Side-chain changes in a minibinder against a Tenacibaculum LTXXQ motif family protein

Our target was an LTXXQ motif family protein from Tenacibaculum: MKRIVLLTTLCLLTFKVNAQRGPGNPKIKAFKIAFITEKLNLNETEAAKFWPIYNKFEDTNLSLIQKEKKEIRKKVKEAGGIEKISDKEAETYLSKLQEVRKALYDNKIQFHNSLIEFLPAKKILLLEIAEHEFNRRLMERLKNRRMERRR

We started from this 92-residue minibinder: MPISLEEFFEDFLKLDIESDEPYVFFLKSGDRLTIVFGLGEESYVYSFDKKTGALETFVVTEDSVEFQEFKNVDLTEEDMEEIYEYIKKLIQ

Computed backbone of the complex, before any changes:
């Protein structure tokens, strides 16, 4: 009883994270972790290897999405929208977009290659299915909340 | 007292994810008991597998996720409920 409360308190006090650039809402990230943990039902050995690899993959993935946002979407908006950029500028932005899409794909392949060393292909496929379902349900609910907002 | 994963998905989406309001959820699925909670800009996942005695912990920030695993942890479902109740009191 008192030992468990003390342990819980110490865990909260001793968990210090170094500030590093990584996009993402912590609540959504924690929610996704809990969802994947329950869906994959990894054993102890699998979990110890999986989570560091997954978290690195996710950090890289989110950074690439942010790069697209900052270097393409924001730049087009700052120029005054699509009608204010030339076809030549649009070609440059399309090239940058293709670079980001390739990097996202390469990151995913590297991630799967790391996982196949210790996870059955069925669990890797289950992860992809779970990711898709999570994103679909999350986006559907966020879209509904925006339509319900007063503003 | 613990909720299912489906109930968790429904209840989590009721949160104002942009606020700093603290929160806590307690989930159960088979032999796995999970507490998800948030304090300020940090979120936490404590997931315990009763079958193996493994406790997985995550400290989640905007910038990072810190993962640790503790083996052979001697916890019961009642212990996890006590941790959940403690966190509930902490955030009130």
């Amino acid at each position: 009883m008192k030992r468990i409360v003390l342990l819980t308190t110490l865990c909260l006090l001793t968990f210090k994270v170094n500030a590093q650039r990584g996009p993402g809402n912590p609540k959504i990230k924690a929610f996704k972790i809990a969802f994947i943990t329950e869906k994959l039902n990894l054993n102890e050995t699998e979990a110890a290897k999986f989570w560091p690899i997954y978290n690195k993959f996710e950090d890289t993935n989110l950074s690439l999405i942010q790069k697209e946002k900052k270097e393409i979407r924001k730049k087009v908006k700052e120029a005054g929208g699509i009608e204010k950029i030339s076809d030549k500028e649009a070609e440059t932005y399309l090239s940058k977009l293709q670079e980001v899409r390739k990097a996202l794909y390469d990151n995913k392949i590297q991630f799967h290659n790391s996982l196949i060393e210790f996870l059955p292909a069925k669990k890797i496929l289950l992860l992809e299915i779970a990711e898709h379902e999570f994103n679909r349900r999350l986006m559907e609910r966020l879209k509904n909340r925006r339509m319900e907002r007063r503003r | 007292m613990p909720i299912s994963l489906e109930e968790f998905f429904e209840d989590f989406l009721k949160l104002d994810i942009e606020s700093d309001e603290p929160y806590v959820f307690f989930l159960k699925s088979g032999d796995r008991l999970t507490i998800v909670f948030g304090l300020g800009e940090e979120s936490y996942v404590y997931s315990f597998d009763k079958k193996t005695g493994a406790l997985e912990t995550f400290v989640v920030t905007e910038d990072s996720v810190e993962f640790q695993e503790f083996k052979n942890v001697d916890l019961t479902e009642e212990d996890m409920e006590e941790i959940y109740e403690y966190i509930k009191k902490l955030i009130q």

The site was mostly helical. The binder's first helix lay against target Phe31, Phe35 and Phe134, beside Arg137 and Arg141. The following loop met target Asn25 and Lys27, and the binder's strands ran past target Ala30 and Ile33 toward Trp51.

Every structure and binding effect here was computed, not measured. Each step began from the best design so far, which I'll call the template. The residues changed were always the binder's, and those they touched were the target's.

1. We began with Glu10 to Thr, Tyr23 to Ile and Lys71 to Tyr. Glu10 had formed salt bridges with Arg137 and Arg141, while Tyr23 lay against Lys27 and Lys71 against Glu44. The set was a large predicted loss for binding. No reliable pose emerged, though losing the salt bridges was a plausible cause.

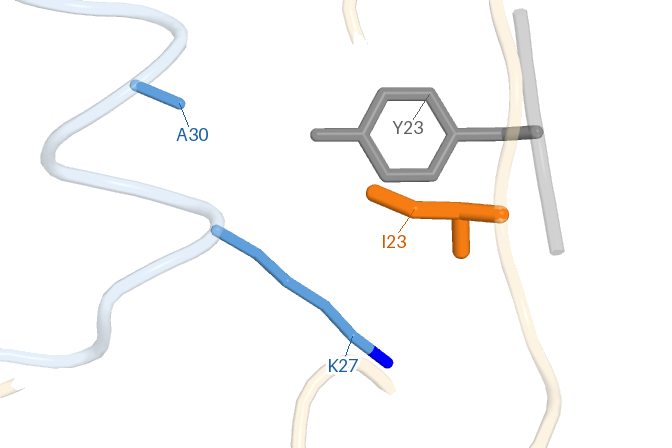
Tyr23 to Ile near target Lys27 and Ala30, with the old side chain gray, the new one orange and target residues blue. Only one of the repeated predictions is pictured each time, with dashes for its possible hydrogen bonds; the discussion ignores those that don't recur across predictions.

2. Next came Glu6 to Ser, Tyr44 to Trp and Ala54 to Ser. Glu6 had paired with Arg137, Tyr44 had grazed Leu12, and Ala54 had touched Glu44. Modelled against the target, this variant lost affinity. Trp44 reached Leu12 and Leu13 and Ser54 kept its contact, but Ser6 only brushed Arg137. The missing charge pair may have outweighed the added packing.

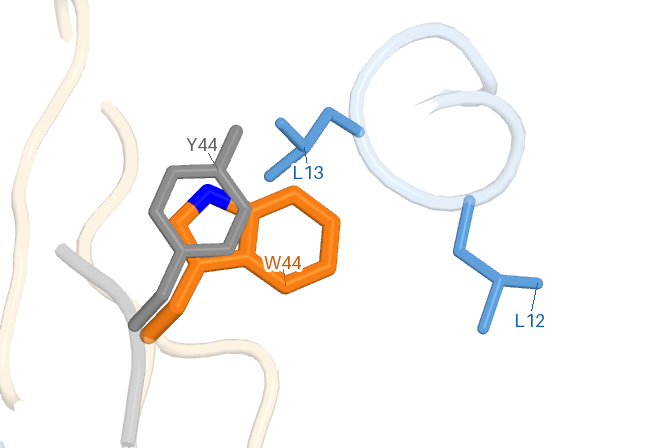
Tyr44 to Trp beside target Leu12 and Leu13.

3. This step combined Glu10 to Gln, Glu56 to Ile and Thr61 to Trp. Glu10 had bridged the arginines, Glu56 had skimmed Thr37, Ala47 and Trp51, and Thr61 had a backbone hydrogen bond to Lys29. The combination was likely a major setback, and no dependable complex was predicted. Lost charge or tryptophan's bulk could have been responsible.

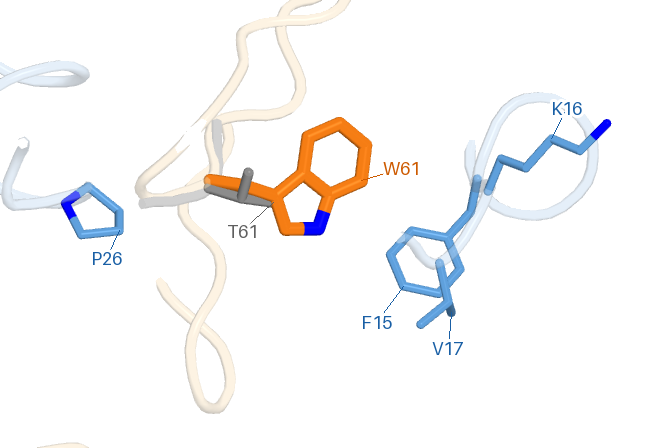
Thr61 to Trp with target Phe15, Lys16, Val17 and Pro26.

4. Then came Glu42 to Asn and Phe58 to Leu. Glu42 had no stable partner, while Phe58, on the fourth strand, rested on Ile33 and Trp51. The pair badly hurt predicted binding. The binder could not be placed with confidence, perhaps because leucine could not replace the ring's broad surface.

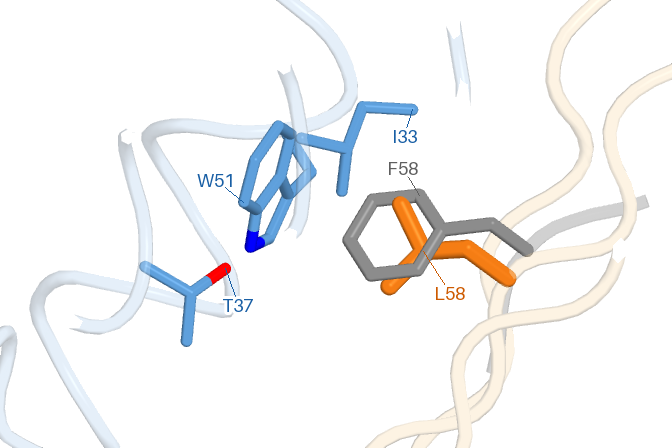
Phe58 to Leu near target Ile33, Thr37 and Trp51.

5. Leu13 to Phe came with Asp63 to Ile. Leu13 had leaned on Arg141, and Asp63, in a loop, had grazed Gln20 and its surroundings. These changes were predicted to be neutral for binding. Phe13 added Phe31, Leu138 and a backbone bond to Arg145, and Ile63 settled against Gln20. The extra contacts brought no evident benefit, so the template stayed.

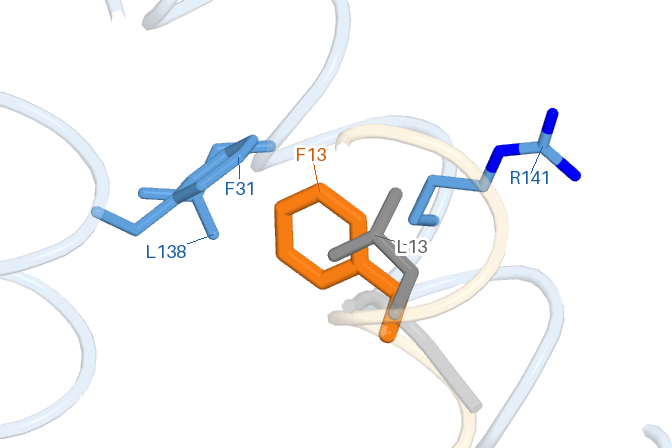
Leu13 to Phe among target Phe31, Leu138 and Arg141.

6. We moved to Glu10 to Ile, Thr57 to Leu and Phe67 to Glu. Glu10 had held the arginines, Thr57 had no regular contact, and Phe67 had covered Ala48, Trp51 and Pro52. This was a computed loss for binding. Leu57 found Cys11 and Phe15, but Ile10 lost its partners and Glu67 kept only Trp51. Either the broken salt bridges or a charge on a nonpolar patch could explain it.

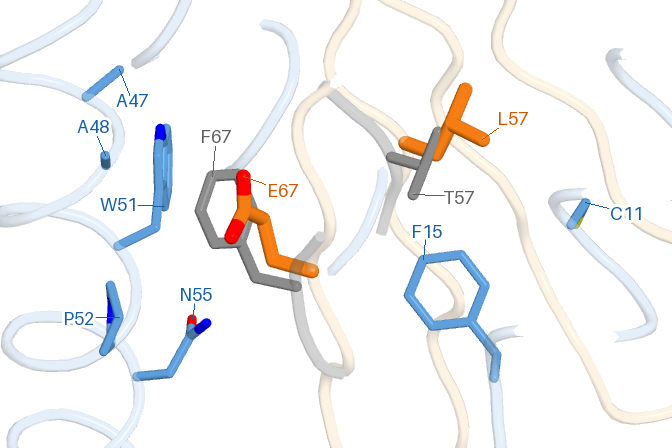
Phe67 to Glu and Thr57 to Leu, with target Cys11, Phe15, Ala48, Trp51 and Pro52.

7. Here we had Phe8 to Ala, Glu41 to Asp and Thr61 to Ser. Phe8, in the first helix, had contacted Phe31 and Ala34, Glu41 had brushed Pro26, and Thr61 had bonded to Lys29. This variant showed a large gain in predicted affinity and became the template. Ala8 still touched Phe31, Asp41 remained peripheral, and Ser61 kept the backbone bond. Elsewhere, binder Phe25 reached Phe31, Val36 reached Ala30, and Leu13 gained a backbone bond to Arg141. Removing a bulky ring may have let the sheet sit closer, although no change was tested alone.

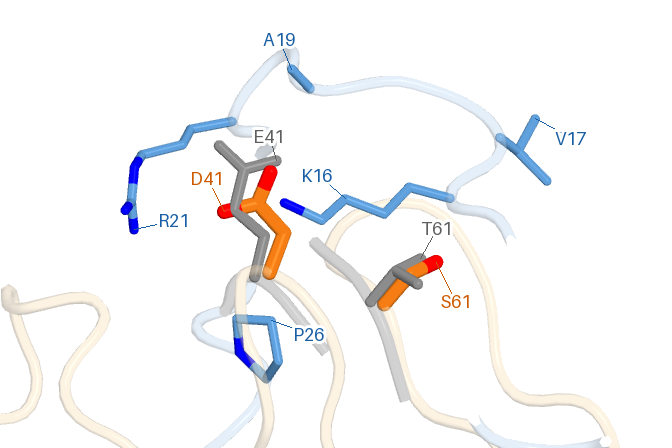
Thr61 to Ser and Glu41 to Asp, near target Lys16, Val17, Arg21 and Pro26.

8. The new template received Phe9 to Val, Phe12 to Gln and Glu62 to Asp. Phe9 had nestled among Phe31, Phe35, Phe134 and Arg137, and Phe12 against Lys27, Ile28 and Phe31. Glu62's contacts included a salt bridge with Arg21. The prediction was a severe setback. No trustworthy pose remained, plausibly because the aromatic cluster had been stripped.

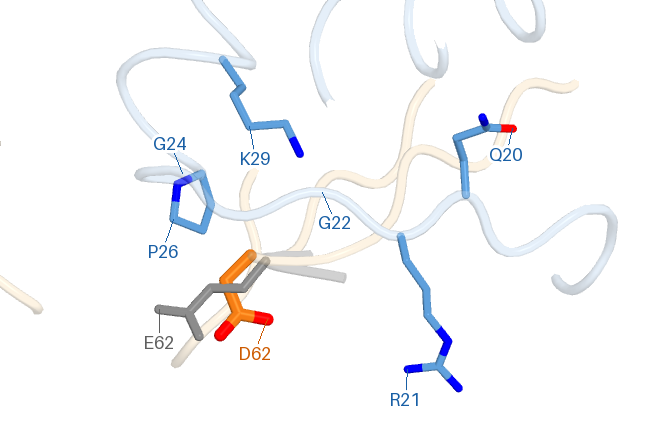
Glu62 to Asp with target Arg21, Gly22, Pro26 and Lys29.

9. Leu5 to Ile was paired with Tyr44 to Glu. Leu5 had touched Phe35 and Glu38, and Tyr44 had rested on Leu12. When binding was modelled, the pair hurt it. Ile5 added Phe31, whereas Glu44 only skimmed Leu10 and Leu13. A carboxylate probably suited that greasy stretch poorly.

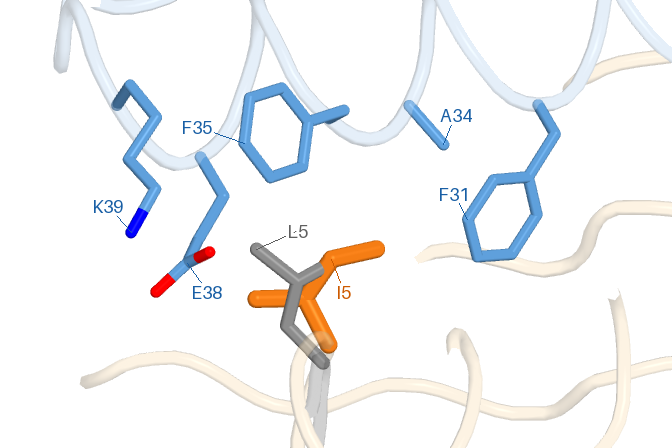
Leu5 to Ile beside target Phe31, Phe35 and Glu38.

10. Next were Glu21 to Arg and Ala54 to Lys. Glu21 had a backbone bond to Lys27, and Ala54 sat against Glu44. The changes were predicted to be detrimental to binding. Lys54 bonded to Glu44's backbone, but binder Arg21 and Asp16 both lost their bonds to Lys27. Positive charge near that lysine may have unsettled the loop.

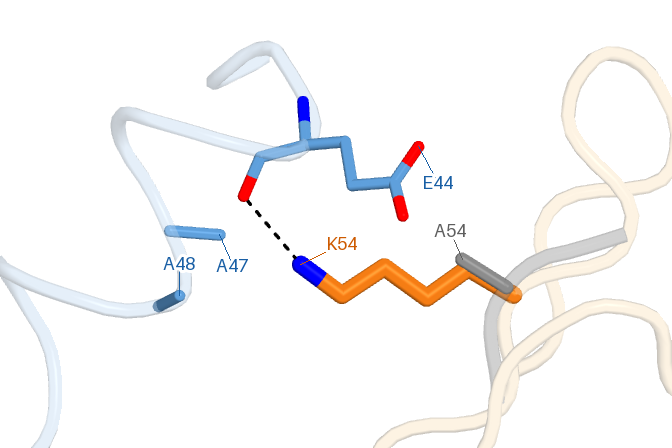
Ala54 to Lys near target Glu44, Ala47 and Ala48.

11. This step brought Val65 to Thr, Leu75 to Phe and Tyr86 to Gly. Only Val65 had steady contacts, with Ile33 and Asn55. The set was binding-neutral in the prediction and was not kept. Thr65 traded Ile33 for a backbone bond to Asp59, possibly an even exchange, and the other two still lacked partners.

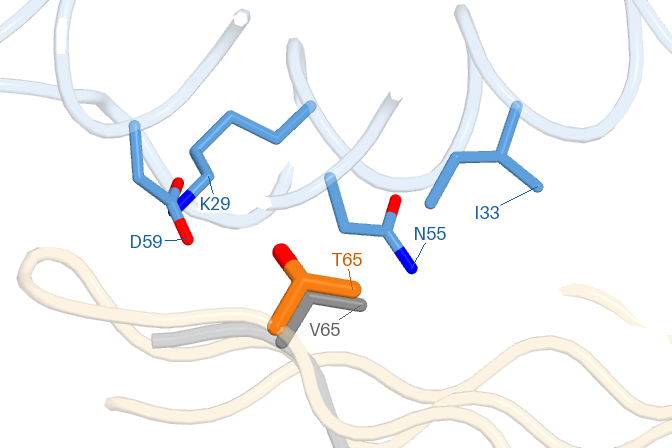
Val65 to Thr with target Lys29, Ile33, Asn55 and Asp59.

12. Then came Ile17 to Leu and Glu42 to Lys. Ile17, in the loop, had touched Ile28 and made a backbone bond to Asn25, while Glu42 had grazed Lys16 and Val17. This variant gained computed affinity and became the template. Leu17 added packing against Lys27, Lys42 bonded to Thr14's backbone, and binder Ser19 gained a hydrogen bond to Lys27 as Glu21 lost one. A snugger loop, the lysine's new bond, or both may have helped.

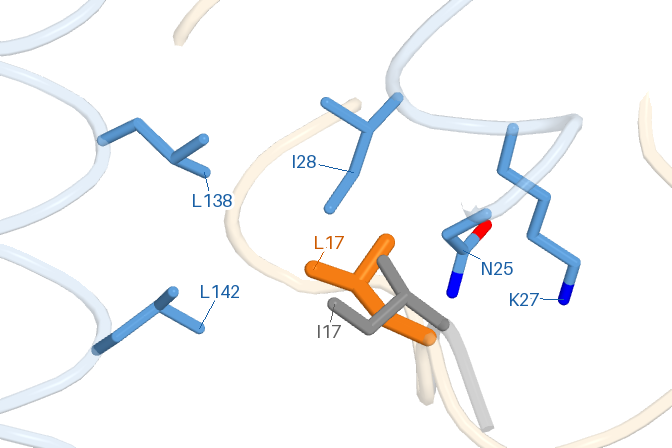
Ile17 to Leu among target Asn25, Lys27, Ile28, Leu138 and Leu142.

13. Ala54 to Leu came with Phe67 to Tyr. Ala54 now scarcely reached Glu44, while Phe67 still covered Ala48, Trp51 and Pro52. The prediction was a wash, leaving the template unchanged. Leu54 pressed against Glu44 and Tyr67 retained only Trp51, so small gains and losses may have cancelled.

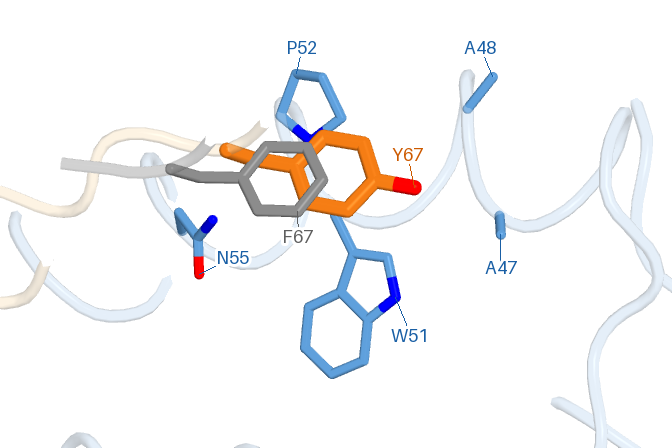
Phe67 to Tyr near target Ala48, Trp51 and Pro52.

14. We turned to Leu17 to Val, Arg32 to Phe and Phe58 to Gln. Leu17 had engaged Asn25, Lys27 and Ile28, Arg32 had touched Thr37, and Phe58 had lain on Ile33 and Trp51. Together they greatly hurt modelled binding. Yet all those contacts survived, with Phe32 adding Asn41 and Gln58 bonding to Asn55. The contacts offered no clear explanation, though burying a polar amide at position 58 may have been costly.

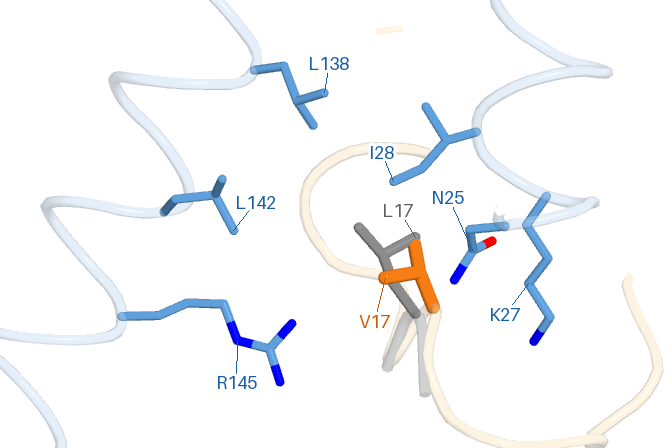
Leu17 to Val beside target Asn25, Lys27 and Ile28.

15. Phe25 to Leu was combined with Phe67 to Tyr. Phe25 had met Phe31, and Phe67 the patch around Trp51. Applied to the template, the pair was predicted to be neutral and was not carried forward. Leu25 still reached Phe31, and Tyr67 held Trp51 and Pro52, apparently preserving enough packing.

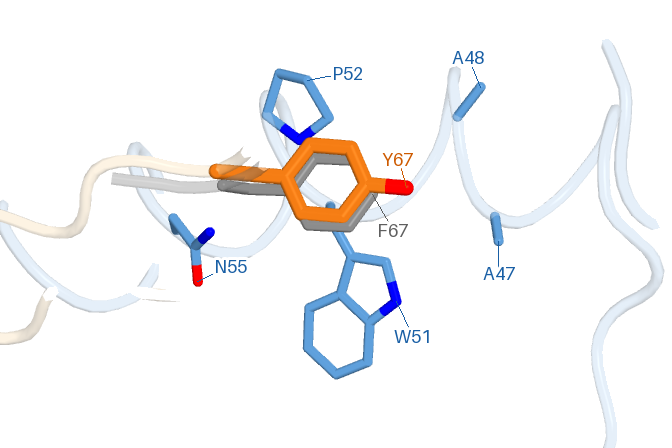
Phe67 to Tyr with target Ala48, Trp51, Pro52 and Asn55.

16. Here the changes were Phe9 to Trp, Tyr44 to Trp and Ser61 to Gln. Phe9 had occupied the aromatic cluster, Tyr44 had touched Cys11, and Ser61 had bonded to Lys29. The set was a predicted loss for binding. Trp9 and Gln61 kept their contacts, but Trp44 lost Cys11, and binder Leu13, Ser19 and Ser29 each gave up an interaction. The larger side chains may have shifted the fit.

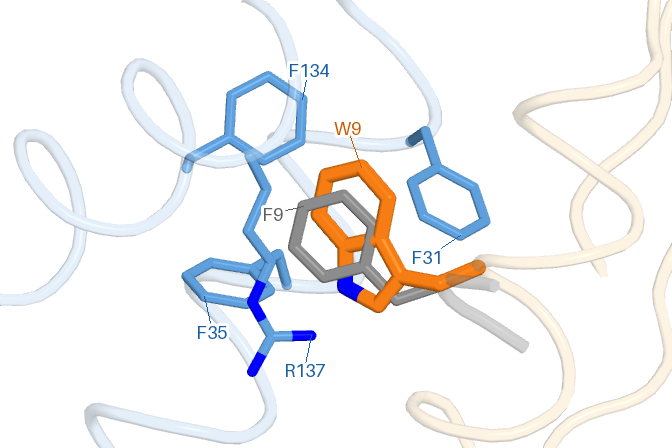
Phe9 to Trp among target Phe31, Phe35, Phe134 and Arg137.

The best design overall came from step 12: MPISLEEAFEDFLKLDLESDEPYVFFLKSGDRLTIVFGLGDKSYVYSFDKKTGALETFVVSEDSVEFQEFKNVDLTEEDMEEIYEYIKKLIQ

It carried Phe8 to Ala, Ile17 to Leu, Glu41 to Asp, Glu42 to Lys and Thr61 to Ser. It was predicted to bind far better than the start, with a confidently modelled interface.

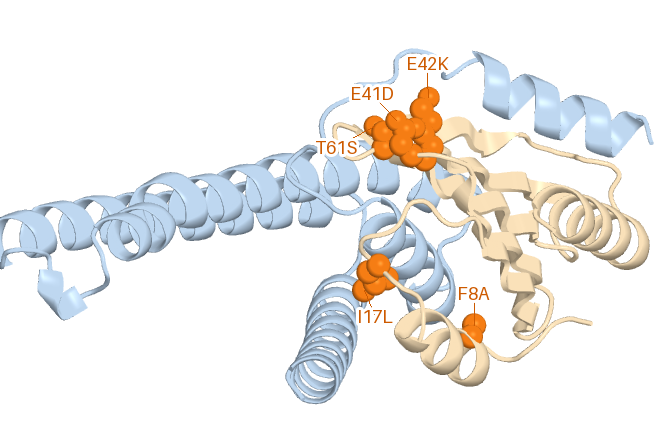
The final complex, with the target pale blue, the binder pale orange and side chains differing from the start as orange spheres.

So what did this target want? Because changes came in groups, the lessons for single positions are inferences. The predictions favored phenylalanines at binder positions 9 and 12 against the target's Phe31 patch, and at 58 against Ile33 and Trp51, with either phenylalanine or tyrosine at 67. They favored glutamates at binder positions 6 and 10, facing the target's arginines, and tyrosine at 44. The predicted gains came with a small residue at 8 alongside Asp41 and Ser61, and with Leu17 alongside Lys42. The predictions argued against shrinking the central rings or making them polar, removing those two acids, adding bulk at 61, and putting positive charge in the loop beside target Lys27.